The target was Immunity protein 42 of a polymorphic toxin system from Rhizobium.

Target sequence: MIFGNKEHFAIESGVSKFLKSKNQMAIGFFNIYINSFQYGVRKEDASILGSSYYEVKNRIKDTGKHGFSKLLSAAEIIHIFQYESYGIGSRVDDLIAHQDGKLLQEIIDNKIVWAPDGDAAFDDGGHVFQIDEGKMVRIIGFINDIPAKNTSEIRIEAVKFYKILQDWSDFFYKDWDRNH

Starting antibody Fv, numbered sequentially along each chain: VH: DVQLQESGPSLVKPSQTLSLTCSVTGDSVKYRPWSWIRKFPGNRLEYMGYVDYSGNPRYNPSLKSRISITRDTSKNQYYLDLNSVTTEDTATYYCANPYKGYWGQGTLVTVSA VL: DIVLTQSPATLSVTPGNSVSLSCRASQSIKSYLHWYQQKSHESPRLLIKYADQRESGIPSRFRGRGRGTRFRLSINSVETEDFGMYFCQQLYRRRYTFGGGTKLEIK

Modelled complex:
Amino acid sequence: MIFGNKEHFAIESGVSKFLKSKNQMAIGFFNIYINSFQYGVRKEDASILGSSYYEVKNRIKDTGKHGFSKLLSAAEIIHIFQYESYGIGSRVDDLIAHQDGKLLQEIIDNKIVWAPDGDAAFDDGGHVFQIDEGKMVRIIGFINDIPAKNTSEIRIEAVKFYKILQDWSDFFYKDWDRNH
Amino acid sequence: DVQLQESGPSLVKPSQTLSLTCSVTGDSVKYRPWSWIRKFPGNRLEYMGYVDYSGNPRYNPSLKSRISITRDTSKNQYYLDLNSVTTEDTATYYCANPYKGYWGQGTLVTVSA
Amino acid sequence: DIVLTQSPATLSVTPGNSVSLSCRASQSIKSYLHWYQQKSHESPRLLIKYADQRESGIPSRFRGRGRGTRFRLSINSVETEDFGMYFCQQLYRRRYTFGGGTKLEIK
Repeated sequence: MIFGNKEHFAIESGVSKFLKSKNQMAIGFFNIYINSFQYGVRKEDASILGSSYYEVKNRIKDTGKHGFSKLLSAAEIIHIFQYESYGIGSRVDDLIAHQDGKLLQEIIDNKIVWAPDGDAAFDDGGHVFQIDEGKMVRIIGFINDIPAKNTSEIRIEAVKFYKILQDWSDFFYKDWDRNH
Repeated sequence: DVQLQESGPSLVKPSQTLSLTCSVTGDSVKYRPWSWIRKFPGNRLEYMGYVDYSGNPRYNPSLKSRISITRDTSKNQYYLDLNSVTTEDTATYYCANPYKGYWGQGTLVTVSA
Repeated sequence: DIVLTQSPATLSVTPGNSVSLSCRASQSIKSYLHWYQQKSHESPRLLIKYADQRESGIPSRFRGRGRGTRFRLSINSVETEDFGMYFCQQLYRRRYTFGGGTKLEIK
């Protein structure tokens, strides 16, 4: 089931098996689409969808709180994340040298990382960042490779973005409640 | 400067639990993956596991369910518990972030009756 | 588990000569491989990250290459300070493992 527009921004999930546990809910897949690029493992058993569901619920609960203090390109944000988290790249970049890890701290503290956040749905290396920018939400997707690949980016009205999240979570919960 | 320091017992009896603490200064355990790695006699290194920025651990499958890695972000520490030890668990234990090249000095733990 | 096989186990070399150390992975790890040096009574020292990215402060005589399942560490004109153990580590999909090591020793 797809919520949103794959050519812009969308969430897609598929259930292969419902589970009785409210913490687990289902086995299936959870994909995020940004400018037609797909992020997330597309297999029947890719993920325990309870993790995806509660991540979405938490993002709705924290509407507007996923902010970032700097106006940086997607490439610059990805570089900060990869270098500070995993040591990918060079420390000679002046942006990184002057920040002493504070930009990574902001990325983590503001829960800018939507995927992966311990979620098996994105074990293929897919990463998705959400940045709240007032009336707009900035979404960045990439595959965590060297260099990063399949990088995509979109800005979407916050009202529209959060409605897509709400509609998916309501549908998924109702579908689980009916079928477990 | 980032510094990692292991602490805990140097001698543990078989069947007991080995518990170690890593104290981190100059960086926060909240924001990076933090690992435990051990070196056996004979220079073989074994990656034991890590705890990541979300607090979720990931373990070496060979250690199965006898390992636990946790953290306390308020103390800026993370921990290793290794249950049901045998003499084959005798090793030098390191806390580390191998992505950034941060390693503690290592602590030798001997498992002996 | 992803198994890393290092060869040779021991490599004897006269200072000034060049060497190449091998690390083979049991399955593709793309470029997610680190090289470490460990001298006696010291902690491991990161040399090369992500197959070919030399860490800051590491001499240019150390070079890494490879992708997929086959990786090499080259040391051009070995110096006396280079003797010790060398390990590869894979970081693919967070299932980290180490190779068995190569001992570099004076001939």

All structures and binding effects described here came from computation rather than measurement.

## Trial 1: Four replacements across both chains

Heavy-chain Y31→F and S54→I were combined with light-chain Y32→H and Y50→F. Heavy-chain Y31 had rested on target Q105, I108 and D109, hydrogen-bonding to the last, while heavy-chain S54 grazed target D117. Light-chain Y32 had touched target D145, and light-chain Y50 had contacted target Y86, G87, I88 and I146.

The variant was predicted to bind far more weakly, so the starting design remained the template, the best design so far. No reliable binding pose emerged. Lost tyrosine hydrogen bonds may have contributed, but the four effects could not be separated.

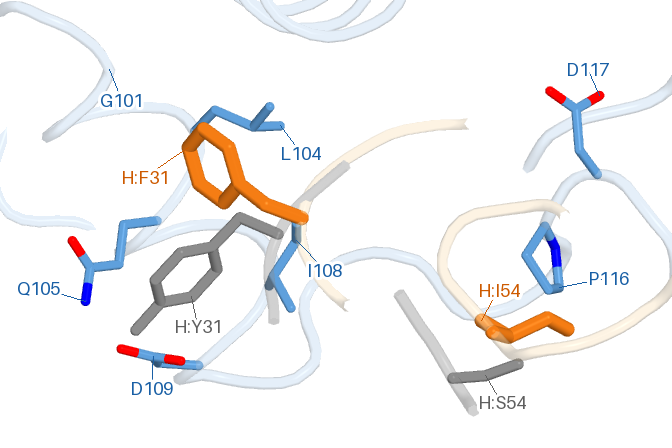
Heavy-chain Y31→F and S54→I near target Q105, I108, D109 and D117, with old side chains gray, new ones orange and target residues blue. Only one of the repeated predictions is pictured each time, with dashes for its possible hydrogen bonds; a bond that most other predictions lack is treated as absent in the text.

## Trial 2: Heavy-chain position 99

Heavy-chain Y99→G removed a CDR-H3 ring that had lain against target Y86. Predicted binding weakened, and the template was kept. The variant could not be placed confidently on the target; glycine probably gave up the aromatic contact and may also have loosened the loop.

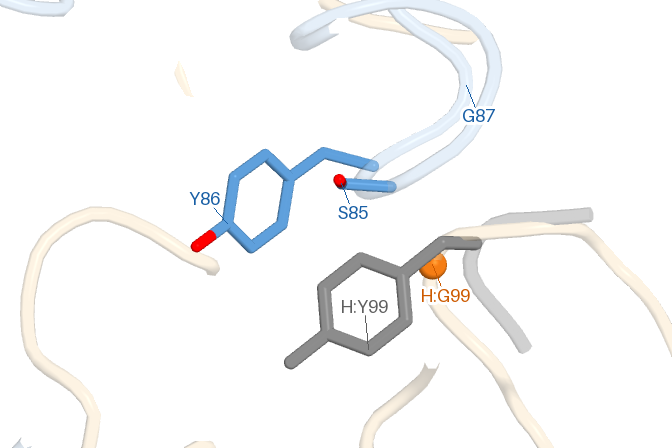
Heavy-chain Y99→G, laid onto the template's pose, near target S85, Y86 and G87.

## Trial 3: Light-chain position 50

Light-chain Y50→F was tried alone. This CDR-L2 tyrosine had hydrogen-bonded to the backbone of target Y86 and rested on target G87, I88 and I146. The variant was predicted to bind more weakly and was discarded. Its pose was uncertain, but since phenylalanine lacks only the hydroxyl, the backbone hydrogen bond probably mattered.

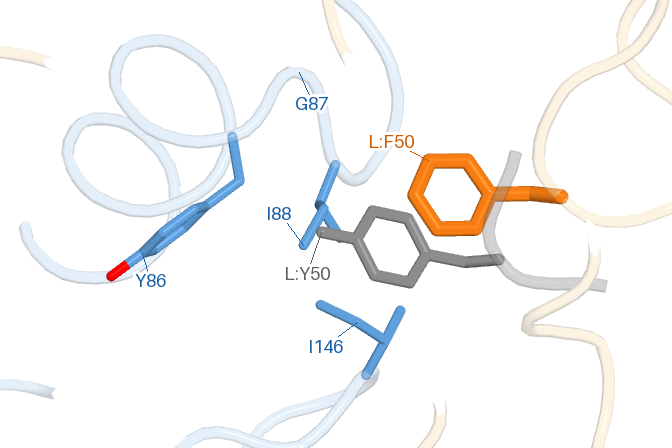
Light-chain Y50→F beside target Y86, G87, I88 and I146.

## Trial 4: Heavy-chain position 100

Heavy-chain K100→P replaced a CDR-H3 residue that had hydrogen-bonded to the backbone of target Y83. The template stood, as the variant was predicted to bind more weakly. No dependable pose was obtained. Proline cannot donate a hydrogen bond and restricts the backbone, and either property could have been responsible.

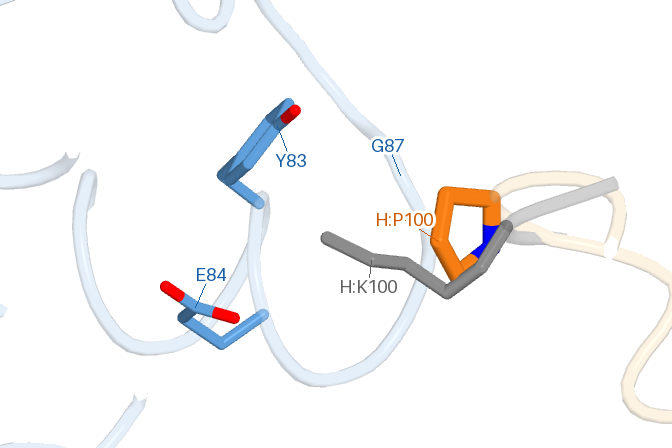
Heavy-chain K100→P, superimposed on the template's pose, near target Y83, E84 and G87.

## Trial 5: Three tyrosines and a framework lysine

Heavy-chain Y31→S and Y99→G accompanied light-chain K49→P and Y50→R. The heavy-chain tyrosines had contacted the target helix around I108 and target Y86, respectively. Light-chain K49 had brushed target G87 and G89, while light-chain Y50 had engaged target Y86 through I88, and I146.

This combination was predicted to bind far more weakly and was dropped. Its contacts could not be assigned with confidence. Removing three interface rings probably cost substantial packing, although only heavy-chain Y99→G had been shown to be unfavorable alone.

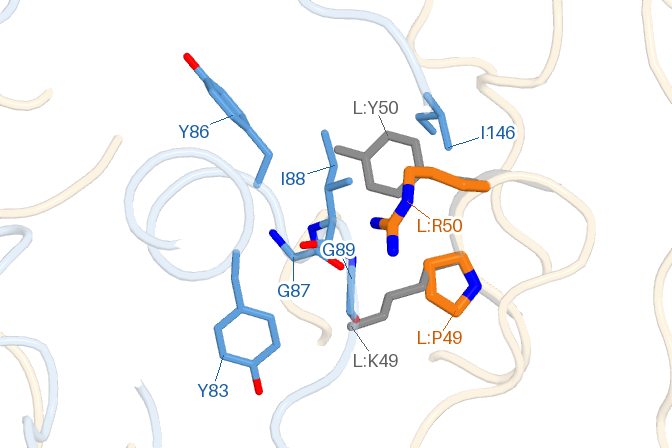
Light-chain Y50→R and K49→P, laid onto the template's pose, near target Y86, G87, I88 and G89.

## Trial 6: Heavy-chain position 54

Heavy-chain S54→Y enlarged a CDR-H2 residue that had only grazed target D117. The variant was predicted to bind far more tightly and became the template.

The tyrosine lay against target I108, K111, V113 and P116 and hydrogen-bonded to the V113 backbone, apparently filling a largely nonpolar patch beyond serine's reach. Elsewhere, light-chain R93 gained contacts with target D124 and light-chain R94 formed a salt bridge with target D123, while heavy-chain K100 lost its bond to target Y83.

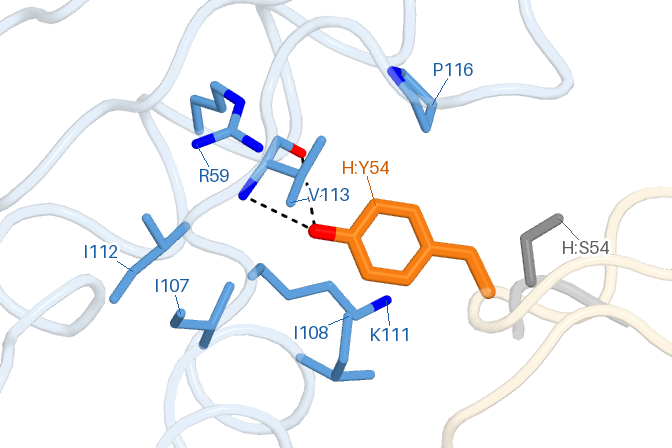
Heavy-chain S54→Y among target I108, K111, V113 and P116.

## Trial 7: Light-chain position 93

Light-chain R93→N altered CDR-L3, where arginine had touched target D124 and G125, hydrogen-bonded to the D124 backbone and formed a salt bridge with target D145. Weaker binding was predicted, so arginine stayed. Asparagine made no persistent contact, and the bridge between light-chain R94 and target D123 also disappeared. The shorter, neutral side chain seemed unable to engage this acidic surface.

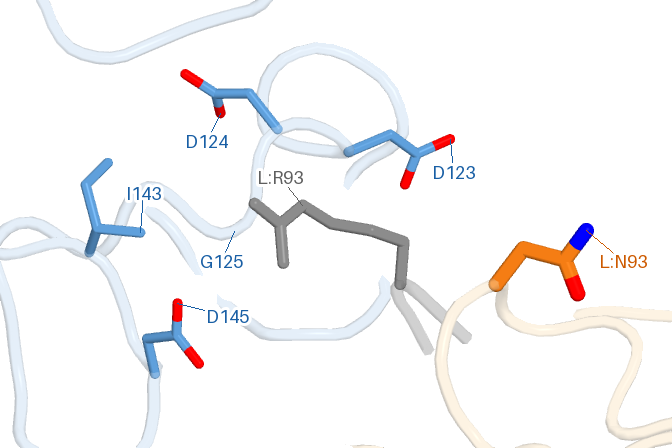
Light-chain R93→N near target D123, D124, G125 and D145.

## Trial 8: Light-chain position 32

Light-chain Y32→R replaced a CDR-L1 ring that now rested on target D145 and I146, with hydrogen bonds to D145 and the target N144 backbone. Predicted binding was essentially unchanged, and the template was retained.

Arginine kept the backbone bond and leaned on target N144 instead. Heavy-chain R58 traded a salt bridge with target D123 for a backbone bond to target G118, and light-chain R93 lost its contacts with target D124. Gains and losses may have cancelled.

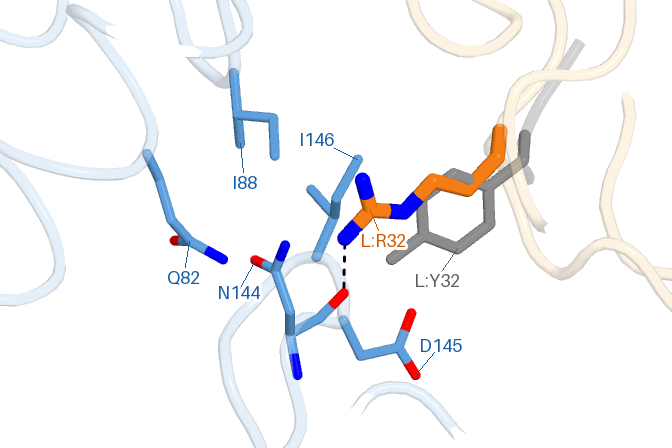
Light-chain Y32→R beside target N144, D145 and I146.

## Trial 9: Heavy-chain position 56

Heavy-chain N56→R changed a CDR-H2 residue with no lasting target contact. The variant was predicted to bind about as tightly as the template and was not adopted. Arginine did form a salt bridge with target E55, but the cost of shedding water and ordering a long side chain may have offset it.

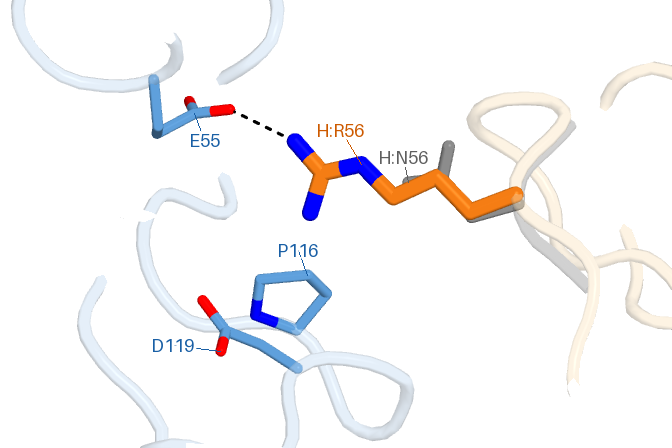
Heavy-chain N56→R near target E55, P116 and D119.

## Trial 10: Heavy-chain position 50

Heavy-chain Y50→S shortened a CDR-H2 residue that had hydrogen-bonded to the backbone of target D117. The prediction hardly moved, leaving the template in place. Serine made no consistent contact with the target, suggesting that this bond contributed little.

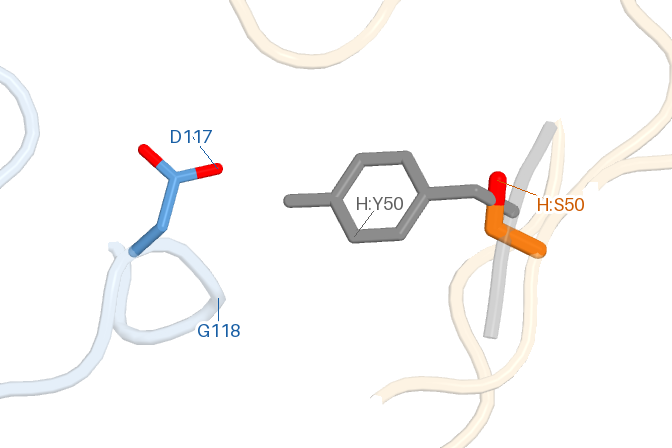
Heavy-chain Y50→S near target D117 and G118.

## Trial 11: Light-chain position 32 revisited

Light-chain Y32→F removed the hydroxyl from the tyrosine that had bonded to target N144 and D145 and lain against target D145 and I146. Predicted to bind more tightly, this variant became the template.

Phenylalanine preserved the packing without either hydrogen bond. The contacts alone did not explain the gain, though the bonds may not have repaid the cost of taking the hydroxyl out of water.

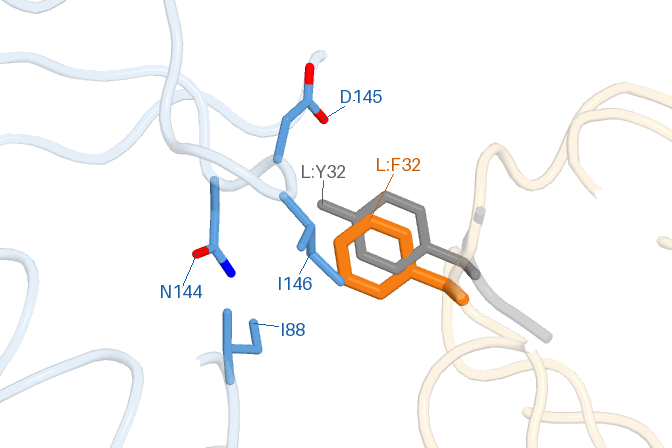
Light-chain Y32→F beside target I88, N144, D145 and I146.

## Trial 12: Light-chain position 93 revisited

Light-chain R93→N was repeated on the new template, where arginine only brushed target D123. No appreciable change in binding was predicted, and the template was kept.

Asparagine touched target D123 just as lightly, while light-chain F32 gained contact with target N144 and light-chain R67 formed a salt bridge with target D145. Unlike in trial 7, the replaced arginine had few contacts to lose, which probably explained the difference.

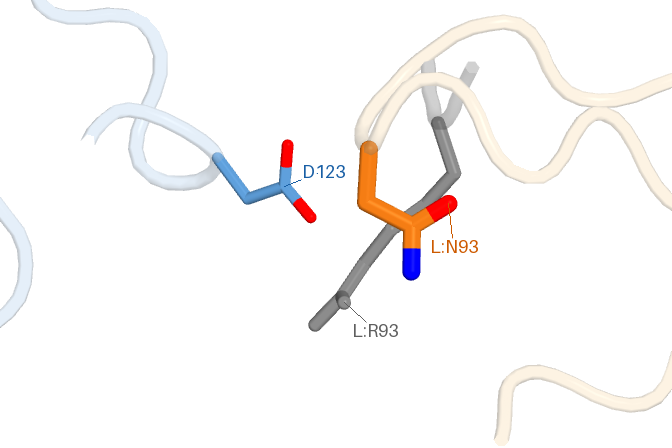
Light-chain R93→N near target D123.

## Trial 13: Replacements in three loops

Heavy-chain R32→K, P33→I and N56→R were combined with light-chain R54→L. Of the original residues, only heavy-chain R32 had contacted the target consistently, through a hydrogen bond to the target E84 backbone. The variant was predicted to bind more tightly, and all four replacements entered the template.

Heavy-chain K32 only grazed target E84 and L104, but heavy-chain I33 settled against target Y86 and D117. Heavy-chain R56 bridged to target E55 and touched target G118, while light-chain L54 made no lasting contact. Heavy-chain Y53 and R58 gained packing against target V113 and A120, respectively, and light-chain R94 gained a salt bridge with target D117. The added packing plausibly helped, but no single replacement could be credited; heavy-chain N56→R alone had been neutral on an earlier template.

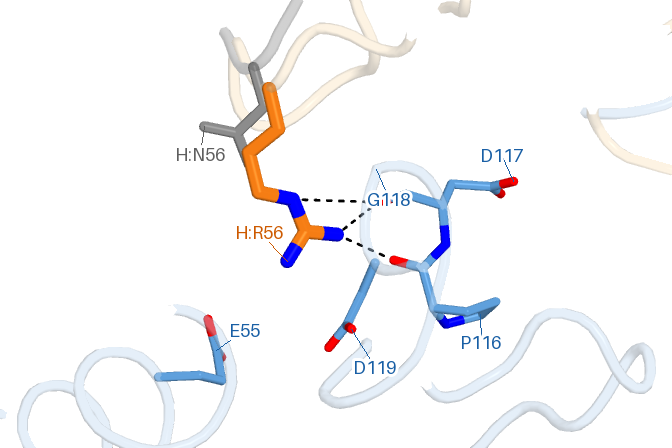
Heavy-chain N56→R near target E55, D117 and G118.

## Trial 14: Heavy-chain position 54 revisited

Heavy-chain Y54→L replaced the tyrosine that had rested on target I108, K111 and V113 and bonded to the V113 backbone. The template was retained because the variant was predicted to bind more weakly. Leucine held no stable contact, and heavy-chain R58 lost its packing against target A120. Hydrophobicity alone seemed insufficient without tyrosine's reach and hydroxyl.

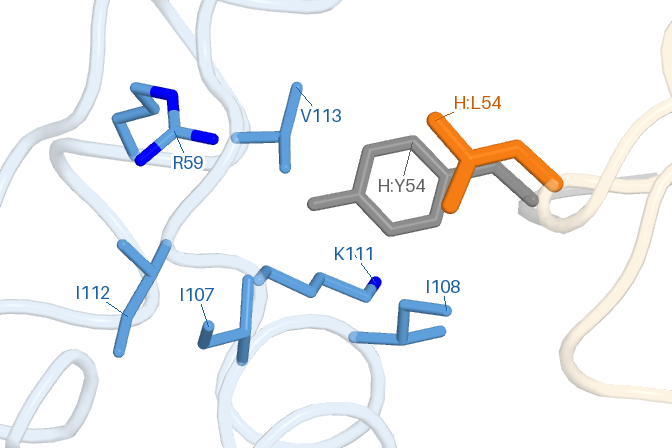
Heavy-chain Y54→L near target I108, K111 and V113.

## The resulting design and the target's preferences

The best design was that of trial 13: VH: DVQLQESGPSLVKPSQTLSLTCSVTGDSVKYKIWSWIRKFPGNRLEYMGYVDYYGRPRYNPSLKSRISITRDTSKNQYYLDLNSVTTEDTATYYCANPYKGYWGQGTLVTVSA VL: DIVLTQSPATLSVTPGNSVSLSCRASQSIKSFLHWYQQKSHESPRLLIKYADQLESGIPSRFRGRGRGTRFRLSINSVETEDFGMYFCQQLYRRRYTFGGGTKLEIK

It carried heavy-chain R32→K, P33→I, S54→Y and N56→R with light-chain Y32→F and R54→L. It was predicted to bind far more tightly than the starting design, through a confidently modelled interface.

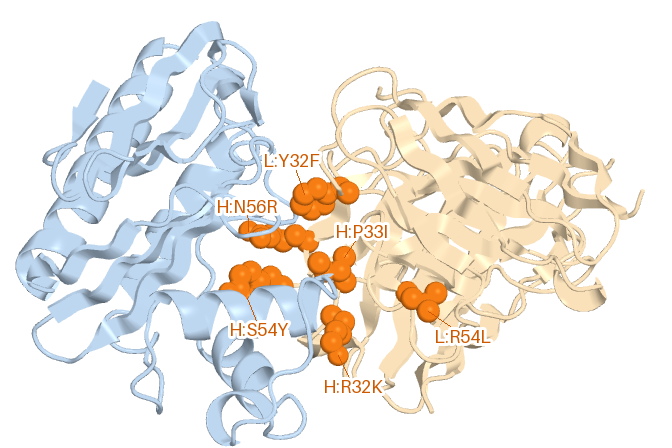
The final complex, with the target pale blue, the binder pale orange and side chains that differ from the start as orange spheres.

The predictions most clearly favored tyrosine at heavy-chain 54, combining packing around target I108 with a backbone bond to target V113. Around target Y83 to I88, they favored keeping heavy-chain Y99 and K100 and light-chain Y50, including its hydroxyl. At light-chain 32, a plain aromatic ring was preferred against target D145 and I146.

Other features were supported by modelled contacts rather than by isolated gains. Heavy-chain Y31, I33 and Y53 supplied packing, while basic side chains met the target's acidic residues: heavy-chain K30, R56 and R58 paired with target D109, E55 and D123, respectively, light-chain K30 with target D145, and light-chain R94 with target D117 and D123.

The predictions disfavored serine or leucine at heavy-chain 54, glycine at heavy-chain 99, proline at heavy-chain 100, phenylalanine at light-chain 50, and replacing several interface tyrosines together. Overall, they rewarded well-placed aromatic rings more reliably than additional salt bridges or hydrogen bonds alone.